Student: Let me set out the two chains first. The target is a chemotaxis signal transduction protein from Lachnospiraceae, possibly one domain of it: MENGNSKELLCFAGKGVTYAVEFSEVIEICTHIKAEKIPCLPEYFCGICHYKGNIISIVAMDKSGAVPAKDTLGGQDKGGHDNVVIVVDSGQYQFGISIQGEPWISTVDGNKIEDIRESLVPDKWKEKAVYRTESEVICQLDLAKSSEALASQ
The binder is an 80-residue minibinder, and this is its starting sequence: MSEKEKKKEEIKKKIRKYLKAFMPAQGSDMEEFIKIMRENGFNYEVESEEDFEKIKKEFMQELLVKIRKLAKEYRELENQ

In silico complex, binder last:
């Protein structure tokens, strides 16, 4: 049995940082989710989709996650991939996070949380914990606080 | 600013207003939902907790319908 506080996190790339969520917060990892494009979207807002009988918002950490995958890059090089949408449940809110590329799993030591001295997340998002692994710094998102901040604006 | 550009800007503002209502409406309790609904020009009767989830779903679907109409109008202006 693992002693103490080893945690597995679902990770995805941000600009210069790795973001993560807990698996208990993940409902599904979707490809080809049918987000409806809407003109003049806020920077963090990718669109809206029907998900299992509900309408949920699809958001991104930054502009790179908001770019539509295949159609935007279809006439270009293989620089882009289909956007993956991580559908999450923060307890009060269900929404999708659109990411570039594929998510991955990292294992962290829950006892080795680094101090959060400066924000590693864009506006409206909140950090829950920061971990350092052998190869990366992982910022675990506080989905409850983040979703509340996103909803209040 | 041309009349075309003024109209496009007005549509952008309306779309953003409705978009900002989705997450608050999704996560609200019944009292907060009624306030959000009314602030966006809807006046559904919410009489029970059973009705609450159904009406919340209908409200969000109607917001999407309004957004779709505005988005179509915006795109038509861009193509002129």
């Amino acid at each position: 049995m693992e002693n103490g506080n080893s945690k597995e996190l679902l990770c995805f790339a941000g600009k210069g940082v790795t973001y993560a969520v807990e698996f208990s917060e993940v409902i599904e990892i979707c490809t080809h989710i049918k987000a409806e494009k809407i003109p003049c979207l806020p920077e963090y807002f990718c669109g809206i989709c029907h998900y299992k009988g509900n309408i949920i918002s699809i958001v991104a950490m930054d502009k790179s996650g908001a770019v539509p995958a295949k159609d935007t890059l279809g006439g270009q090089d293989k620089g882009g991939h289909d956007n993956v949408v991580i559908v999450v449940d923060s307890g009060q809110y269900q929404f999708g996070i659109s990411i570039q590329g594929e998510p991955w799993i990292s294992t962290v030591d829950g006892n080795k949380i680094e101090d959060i001295r400066e924000s590693l997340v864009p506006d409206k998002w909140k950090e829950k914990a920061v971990y350092r692994t052998e190869s990366e710094v992982i910022c675990q998102l506080d989905l409850a606080k983040s979703s509340e901040a996103l909803a209040s604006q | 600013m041309s009349e075309k550009e003024k109209k496009k800007e007005e549509i952008k503002k309306k779309i953003r207003k409705y978009l900002k209502a989705f997450m608050p409406a999704q996560g609200s309790d019944m009292e907060e939902f009624i306030k959000i609904m009314r602030e966006n020009g809807f006046n559904y009767e919410v009489e029970s907790e059973e009705d609450f989830e159904k009406i919340k779903k209908e409200f969000m679907q109607e917001l999407l319908v309004k957004i779709r109409k505005l988005a179509k109008e915006y795109r038509e202006l861009e193509n002129q």
Where do they meet?

Tutor: The binder uses two helices, helix 1 and helix 3. Helix 1 runs past target C40, I38, F45 and I48, then on to S57, Q92, Y93 and Q94, with the chain end around A151 and Q153 close by. Helix 3 covers target I55, I48, I38, P39 and C40, and its R68 forms a salt bridge with target E36. So the site mixes greasy surface with polar edges and exposed backbone. Keep one thing in mind: the structures and the binding outcomes we discuss are all computed, and none of them has been measured at the bench.

Student: Start with A71S. Binder A71, on helix 3, rests against target P39. Is this mutant predicted to bind more tightly or more loosely than the parent sequence, which for now is the starting design?

Tutor: Neither; it is predicted to bind about as well. S71 still rests against P39. Serine is nearly as small as alanine, which probably explains why so little changes. The parent sequence keeps A71.

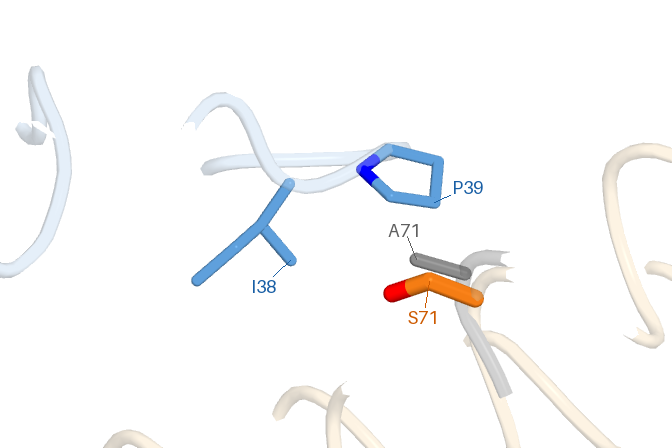
Close-up of A71S beside target I38 and P39, with the old side chain gray, the new one orange and the target's residues blue. Here and below, any dashes link polar atoms that lie close in one sampled model; the text goes by what most predictions agree on, which may be fewer bonds.

Student: Next, M23E. Binder M23, on helix 1, touches target S57, Y93, F95, S147 and A151. Does the mutant bind more or less avidly than the parent sequence?

Tutor: More avidly, according to the prediction. That is surprising on contacts alone, because E23 keeps only Y93. Elsewhere, binder Q26 gains a hydrogen bond to the backbone of target I55 and a contact with Y93, and binder M60 reaches N54. A polar side chain may simply suit this partly polar edge better than a greasy one. E23 joins the parent sequence.

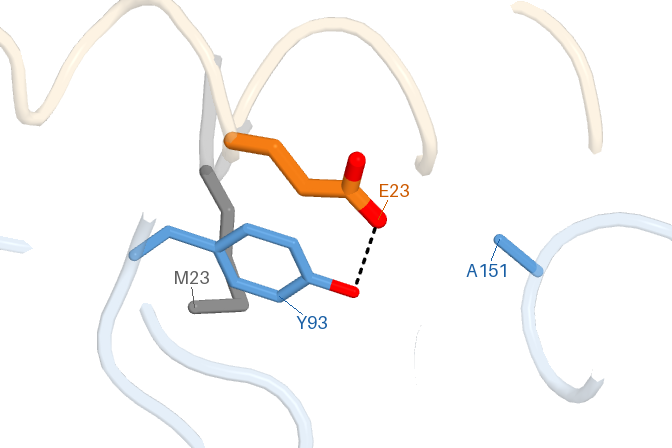
Close-up of M23E near target Y93 and A151, with the old binder laid onto the new pose.

Student: Now three mutations together, K20R/E49Q/Y74W. Binder K20, on helix 1, only grazes target A151 and S152. E49, on helix 3, has no lasting contact with the target. Y74, also on helix 3, lies on P39 and C40. What is the predicted consequence?

Tutor: Improvement. R20 now forms a salt bridge with target E148 and touches A151, W74 covers the same P39 and C40 as before, and Q49 still has no steady contact. The new charge pairing and the larger aromatic ring could each help, but the three mutations came together, so none can be credited alone. All three enter the parent sequence.

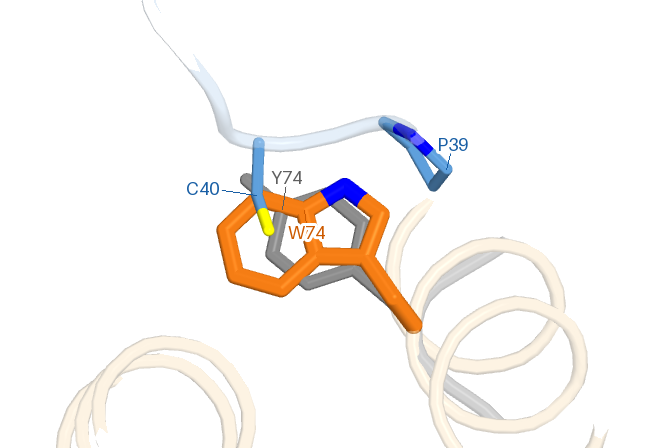
Close-up of Y74W over target P39 and C40.

Student: Back to position 71 with A71D. The alanine still sits against target P39. What does the mutation do to binding?

Tutor: It is predicted to weaken binding greatly. D71 touches target I38 and makes a hydrogen bond to the backbone of C40, yet that bond doesn't rescue it. The likely cost is placing a negative charge against a greasy patch, something the small, uncharged serine didn't do. A71 stays.

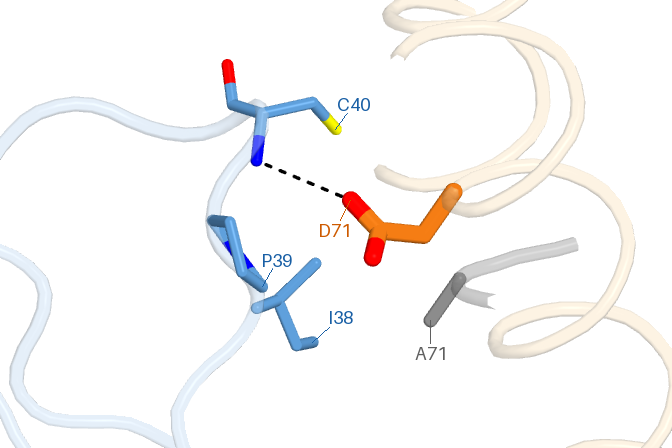
Close-up of A71D near target I38, P39 and C40.

Student: Another triple, all on helix 1: K12E/I15F/E23N. Binder K12 touches target C40, I15 touches I38 and L41, and E23 touches Y93. Does the combination improve complementarity with the target?

Tutor: No, predicted binding worsens. E12 remains on C40, F15 spreads over I38, P39 and C40, and N23 keeps Y93 while adding a hydrogen bond to S57. R20 loses A151, although binder L19, F22 and I67 each pick up a greasy contact. The contacts don't show which mutation does the harm, and the trial can't separate them. None is kept.

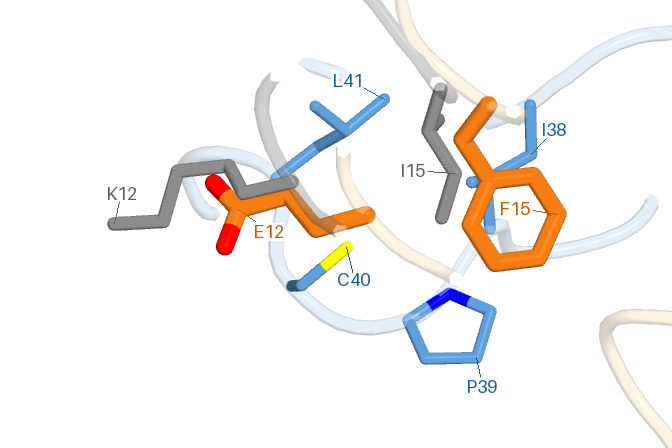
Close-up of I15F and K12E near target I38, P39, C40 and L41.

Student: Then L19M, in the middle of helix 1. Binder L19 sits against target I38 and F45. Should we expect this mutant to bind more tightly or more loosely than the parent sequence?

Tutor: More tightly, by prediction. M19 contacts target L41 and I48 instead. Around it, binder R16 gains a hydrogen bond to the backbone of C40, Q61 gains one to H50, and R20 reaches Q153, while I15 loses I38 and both Q26 and M60 lose N54. Methionine is greasy like leucine, so it still suits this surface, but the contacts don't single out a cause for the gain. M19 is carried forward.

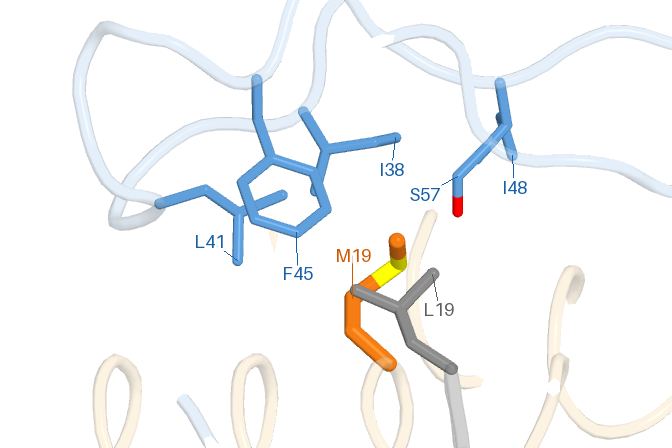
Close-up of L19M near target I38, L41, F45, I48 and S57.

Student: K12R looks mild. Binder K12 touches target C40, and the positive charge is kept. More avid or less?

Tutor: Less avid, the prediction says. R12 still touches C40. Further along, Q26 no longer rests on target Q94 and Q61 loses its hydrogen bond to H50, while I15 gains L41. With charge and main contact both preserved, the contacts offer no firm reason. K12 stays in the parent sequence.

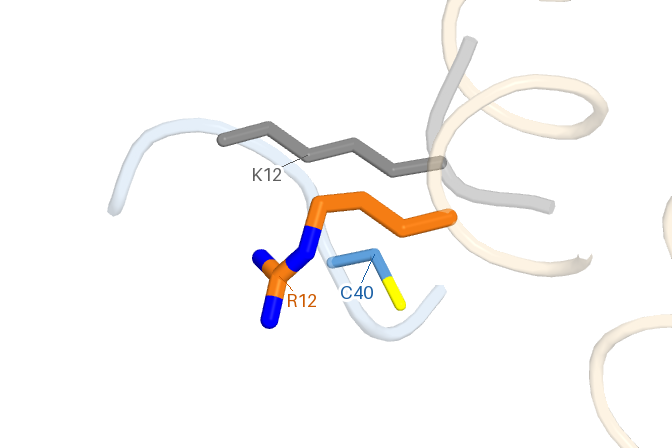
Close-up of K12R near target C40.

Student: On to Q26S. Binder Q26, near the end of helix 1, lies against target Y93 and Q94 and hydrogen-bonds to the backbone of Q94. A verdict on the predicted effect?

Tutor: Decline, and a large one. S26 just grazes I55 and Q94, and the hydrogen bond to the Q94 backbone is gone. Serine is polar but probably too short to replace glutamine here. Q26 stays.

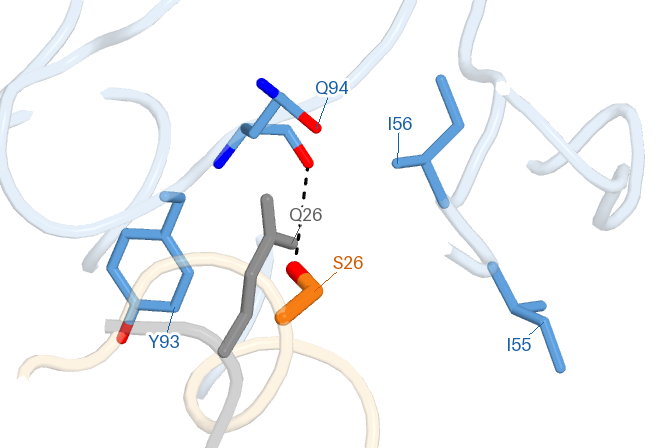
Close-up of Q26S near target I55, I56, Y93 and Q94.

Student: What about R20L? Binder R20 now touches target S152 and Q153 and hydrogen-bonds to the backbone of Q153. What does the mutation do?

Tutor: It weakens predicted binding severely. L20 touches only A151. Leucine has neither the charge nor the polar groups to keep that hydrogen bond, which is the likely reason. R20 remains.

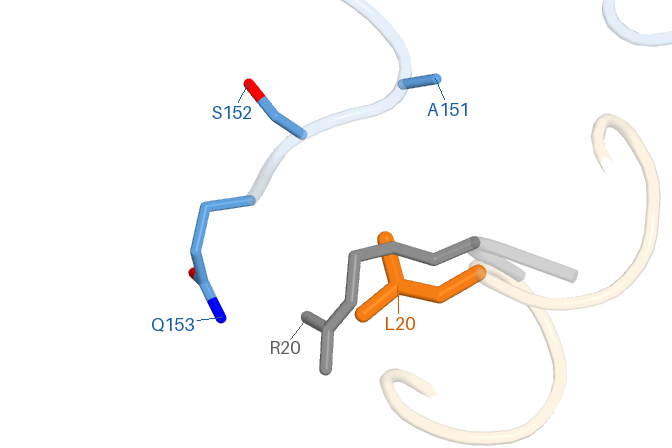
Close-up of R20L near target A151, S152 and Q153.

Student: I15L swaps one greasy residue for another of the same size. Binder I15 has only light contact with target I38, P39, C40 and L41. Does the mutation improve complementarity?

Tutor: No, binding is predicted to be much worse. L15 sits on P39 and C40, but its neighbors lose ground: R16 leaves L41, M19 leaves I48, and Q26 drops its hydrogen bond to the Q94 backbone. Size and polarity are matched, so they can't explain the result; those losses nearby may. I15 stays.

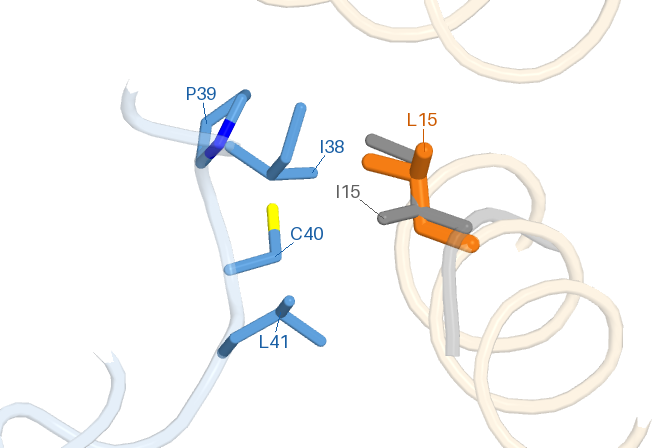
Close-up of I15L near target I38, P39, C40 and L41.

Student: E23N was part of the earlier triple; here it is alone. In the present parent sequence, binder E23 hydrogen-bonds to target S57 and touches Y93. Tighter or looser?

Tutor: Tighter, as modelled. N23 keeps both the hydrogen bond to S57 and the contact with Y93, while M19 loses I48. Asparagine may be favored because it stays polar without carrying a charge. It also suggests that N23 wasn't what hurt the triple, though the parent sequence was different then. N23 is carried forward.

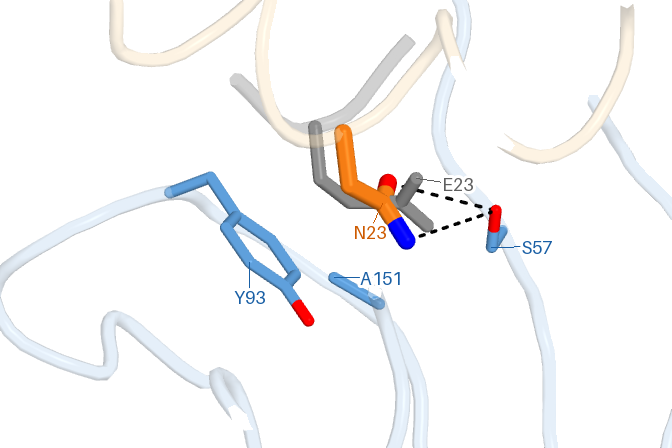
Close-up of E23N near target S57, Y93 and A151.

Student: Position 15 again, with I15R. The isoleucine touches target C40. Is the mutant more or less avid?

Tutor: Far less avid, by prediction. The model doesn't settle on a reliable position for R15, so there are no new contacts to read. A large, charged side chain probably fits poorly beside this greasy stretch. I15 stays.

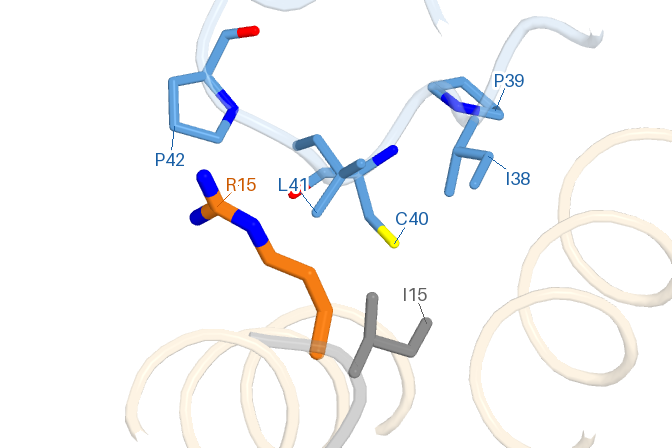
Close-up of I15R near target I38, P39, C40, L41 and P42.

Student: Q26I tries a greasy residue where serine was tried before. Binder Q26 still touches target Y93 and Q94 and hydrogen-bonds to the Q94 backbone. The predicted consequence?

Tutor: Decline. I26 moves onto target I56, and the hydrogen bond is lost. N23 trades Y93 for A151, and L64 leaves I55. Isoleucine has the bulk serine lacked, but its side chain can't hydrogen-bond, so losing that bond is a plausible common thread. Q26 stays.

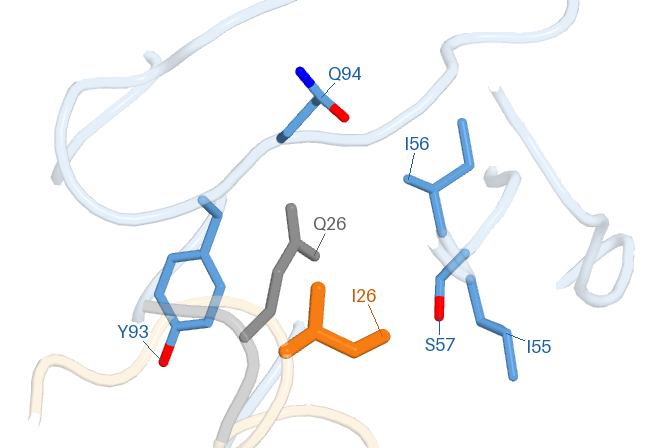
Close-up of Q26I near target I55, I56, S57, Y93 and Q94.

Student: P24L, also near the end of helix 1. Binder P24 touches target A151. What does the mutation do to binding?

Tutor: It is expected to strengthen it. L24 touches both A151 and S152, R20 gains a hydrogen bond to the backbone of S152, I15 gains L41, and N23 shifts from Y93 to A151. The larger greasy side chain probably covers more of the target's chain end. L24 enters the parent sequence.

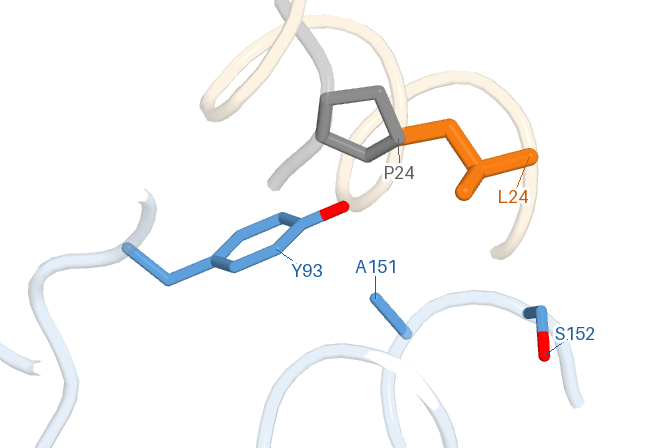
Close-up of P24L near target Y93, A151 and S152.

Student: R75E reverses a charge on helix 3. Binder R75 hydrogen-bonds to the backbone of target K37. Does the mutation improve complementarity?

Tutor: No, predicted binding is essentially unchanged. E75 has no steady contact with the target, so the lost hydrogen bond seems to have been worth little here. The parent sequence keeps R75.

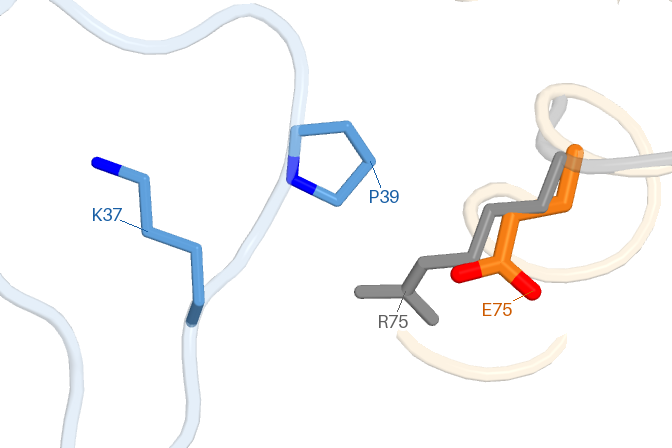
Close-up of R75E near target K37 and P39.

Student: And I67V, on helix 3, where binder I67 touches target I38. Tighter or looser?

Tutor: Neither; the mutant is predicted to bind about equally well. V67 still touches I38, and M19 gains a contact there too. Valine is slightly smaller but just as greasy, which likely accounts for the small effect. I67 stays.

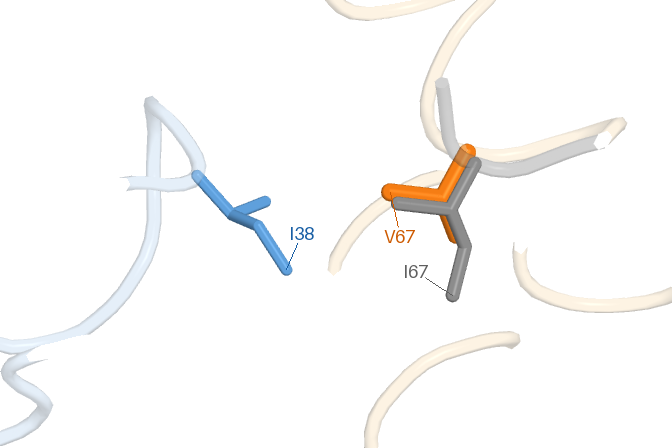
Close-up of I67V near target I38.

Student: Which sequence is best overall, then?

Tutor: The parent sequence that took in P24L. It differs from the start by L19M/K20R/M23N/P24L/E49Q/Y74W, and its predicted binding is far better than the starting design's: MSEKEKKKEEIKKKIRKYMRAFNLAQGSDMEEFIKIMRENGFNYEVESQEDFEKIKKEFMQELLVKIRKLAKEWRELENQ

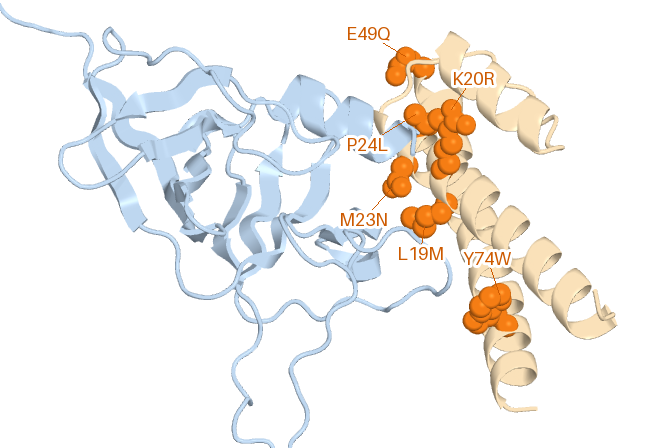
The whole final complex, with the target pale blue, the binder pale orange and the side chains that differ from the start shown as orange spheres.

Student: So what does this target want from a binder?

Tutor: On helix 1, the predictions favor isoleucine at 15, facing target C40 and L41: leucine and arginine both did much worse, and phenylalanine appeared only in a losing group. Position 19 wants a greasy side chain against L41, F45 and I48, with methionine ahead of leucine. Lysine at 12 is best left alone, though the contacts don't say why.

Toward the target's chain end, position 20 needs a side chain that can hydrogen-bond to the backbone near S152 and Q153. Arginine does this and leucine fails, though arginine's advantage over lysine was never isolated. Position 23 favors a small, uncharged polar residue beside S57, and position 24 a greasy one large enough to cover A151 and S152. Position 26 should stay glutamine, which holds the Q94 backbone; short serine and greasy isoleucine both lose that bond.

On helix 3, keep position 71 small and uncharged against P39. Position 67 accepts isoleucine or valine against I38, and position 75 tolerates even a reversed charge. Tryptophan at 74 covers P39 and C40, but it arrived with other mutations, so its own value is uncertain. Binder L64 and R68 also touch the target, at I48 and I55 and at E36, but neither was varied.

What to avoid, then, is charge against the greasy surface around I38, P39 and C40, and any swap that gives up helix 1's hydrogen bonds to the backbone at Q94 or the chain end. Counting contacts isn't enough either: E23 touched fewer target residues than M23 and was still predicted to bind better.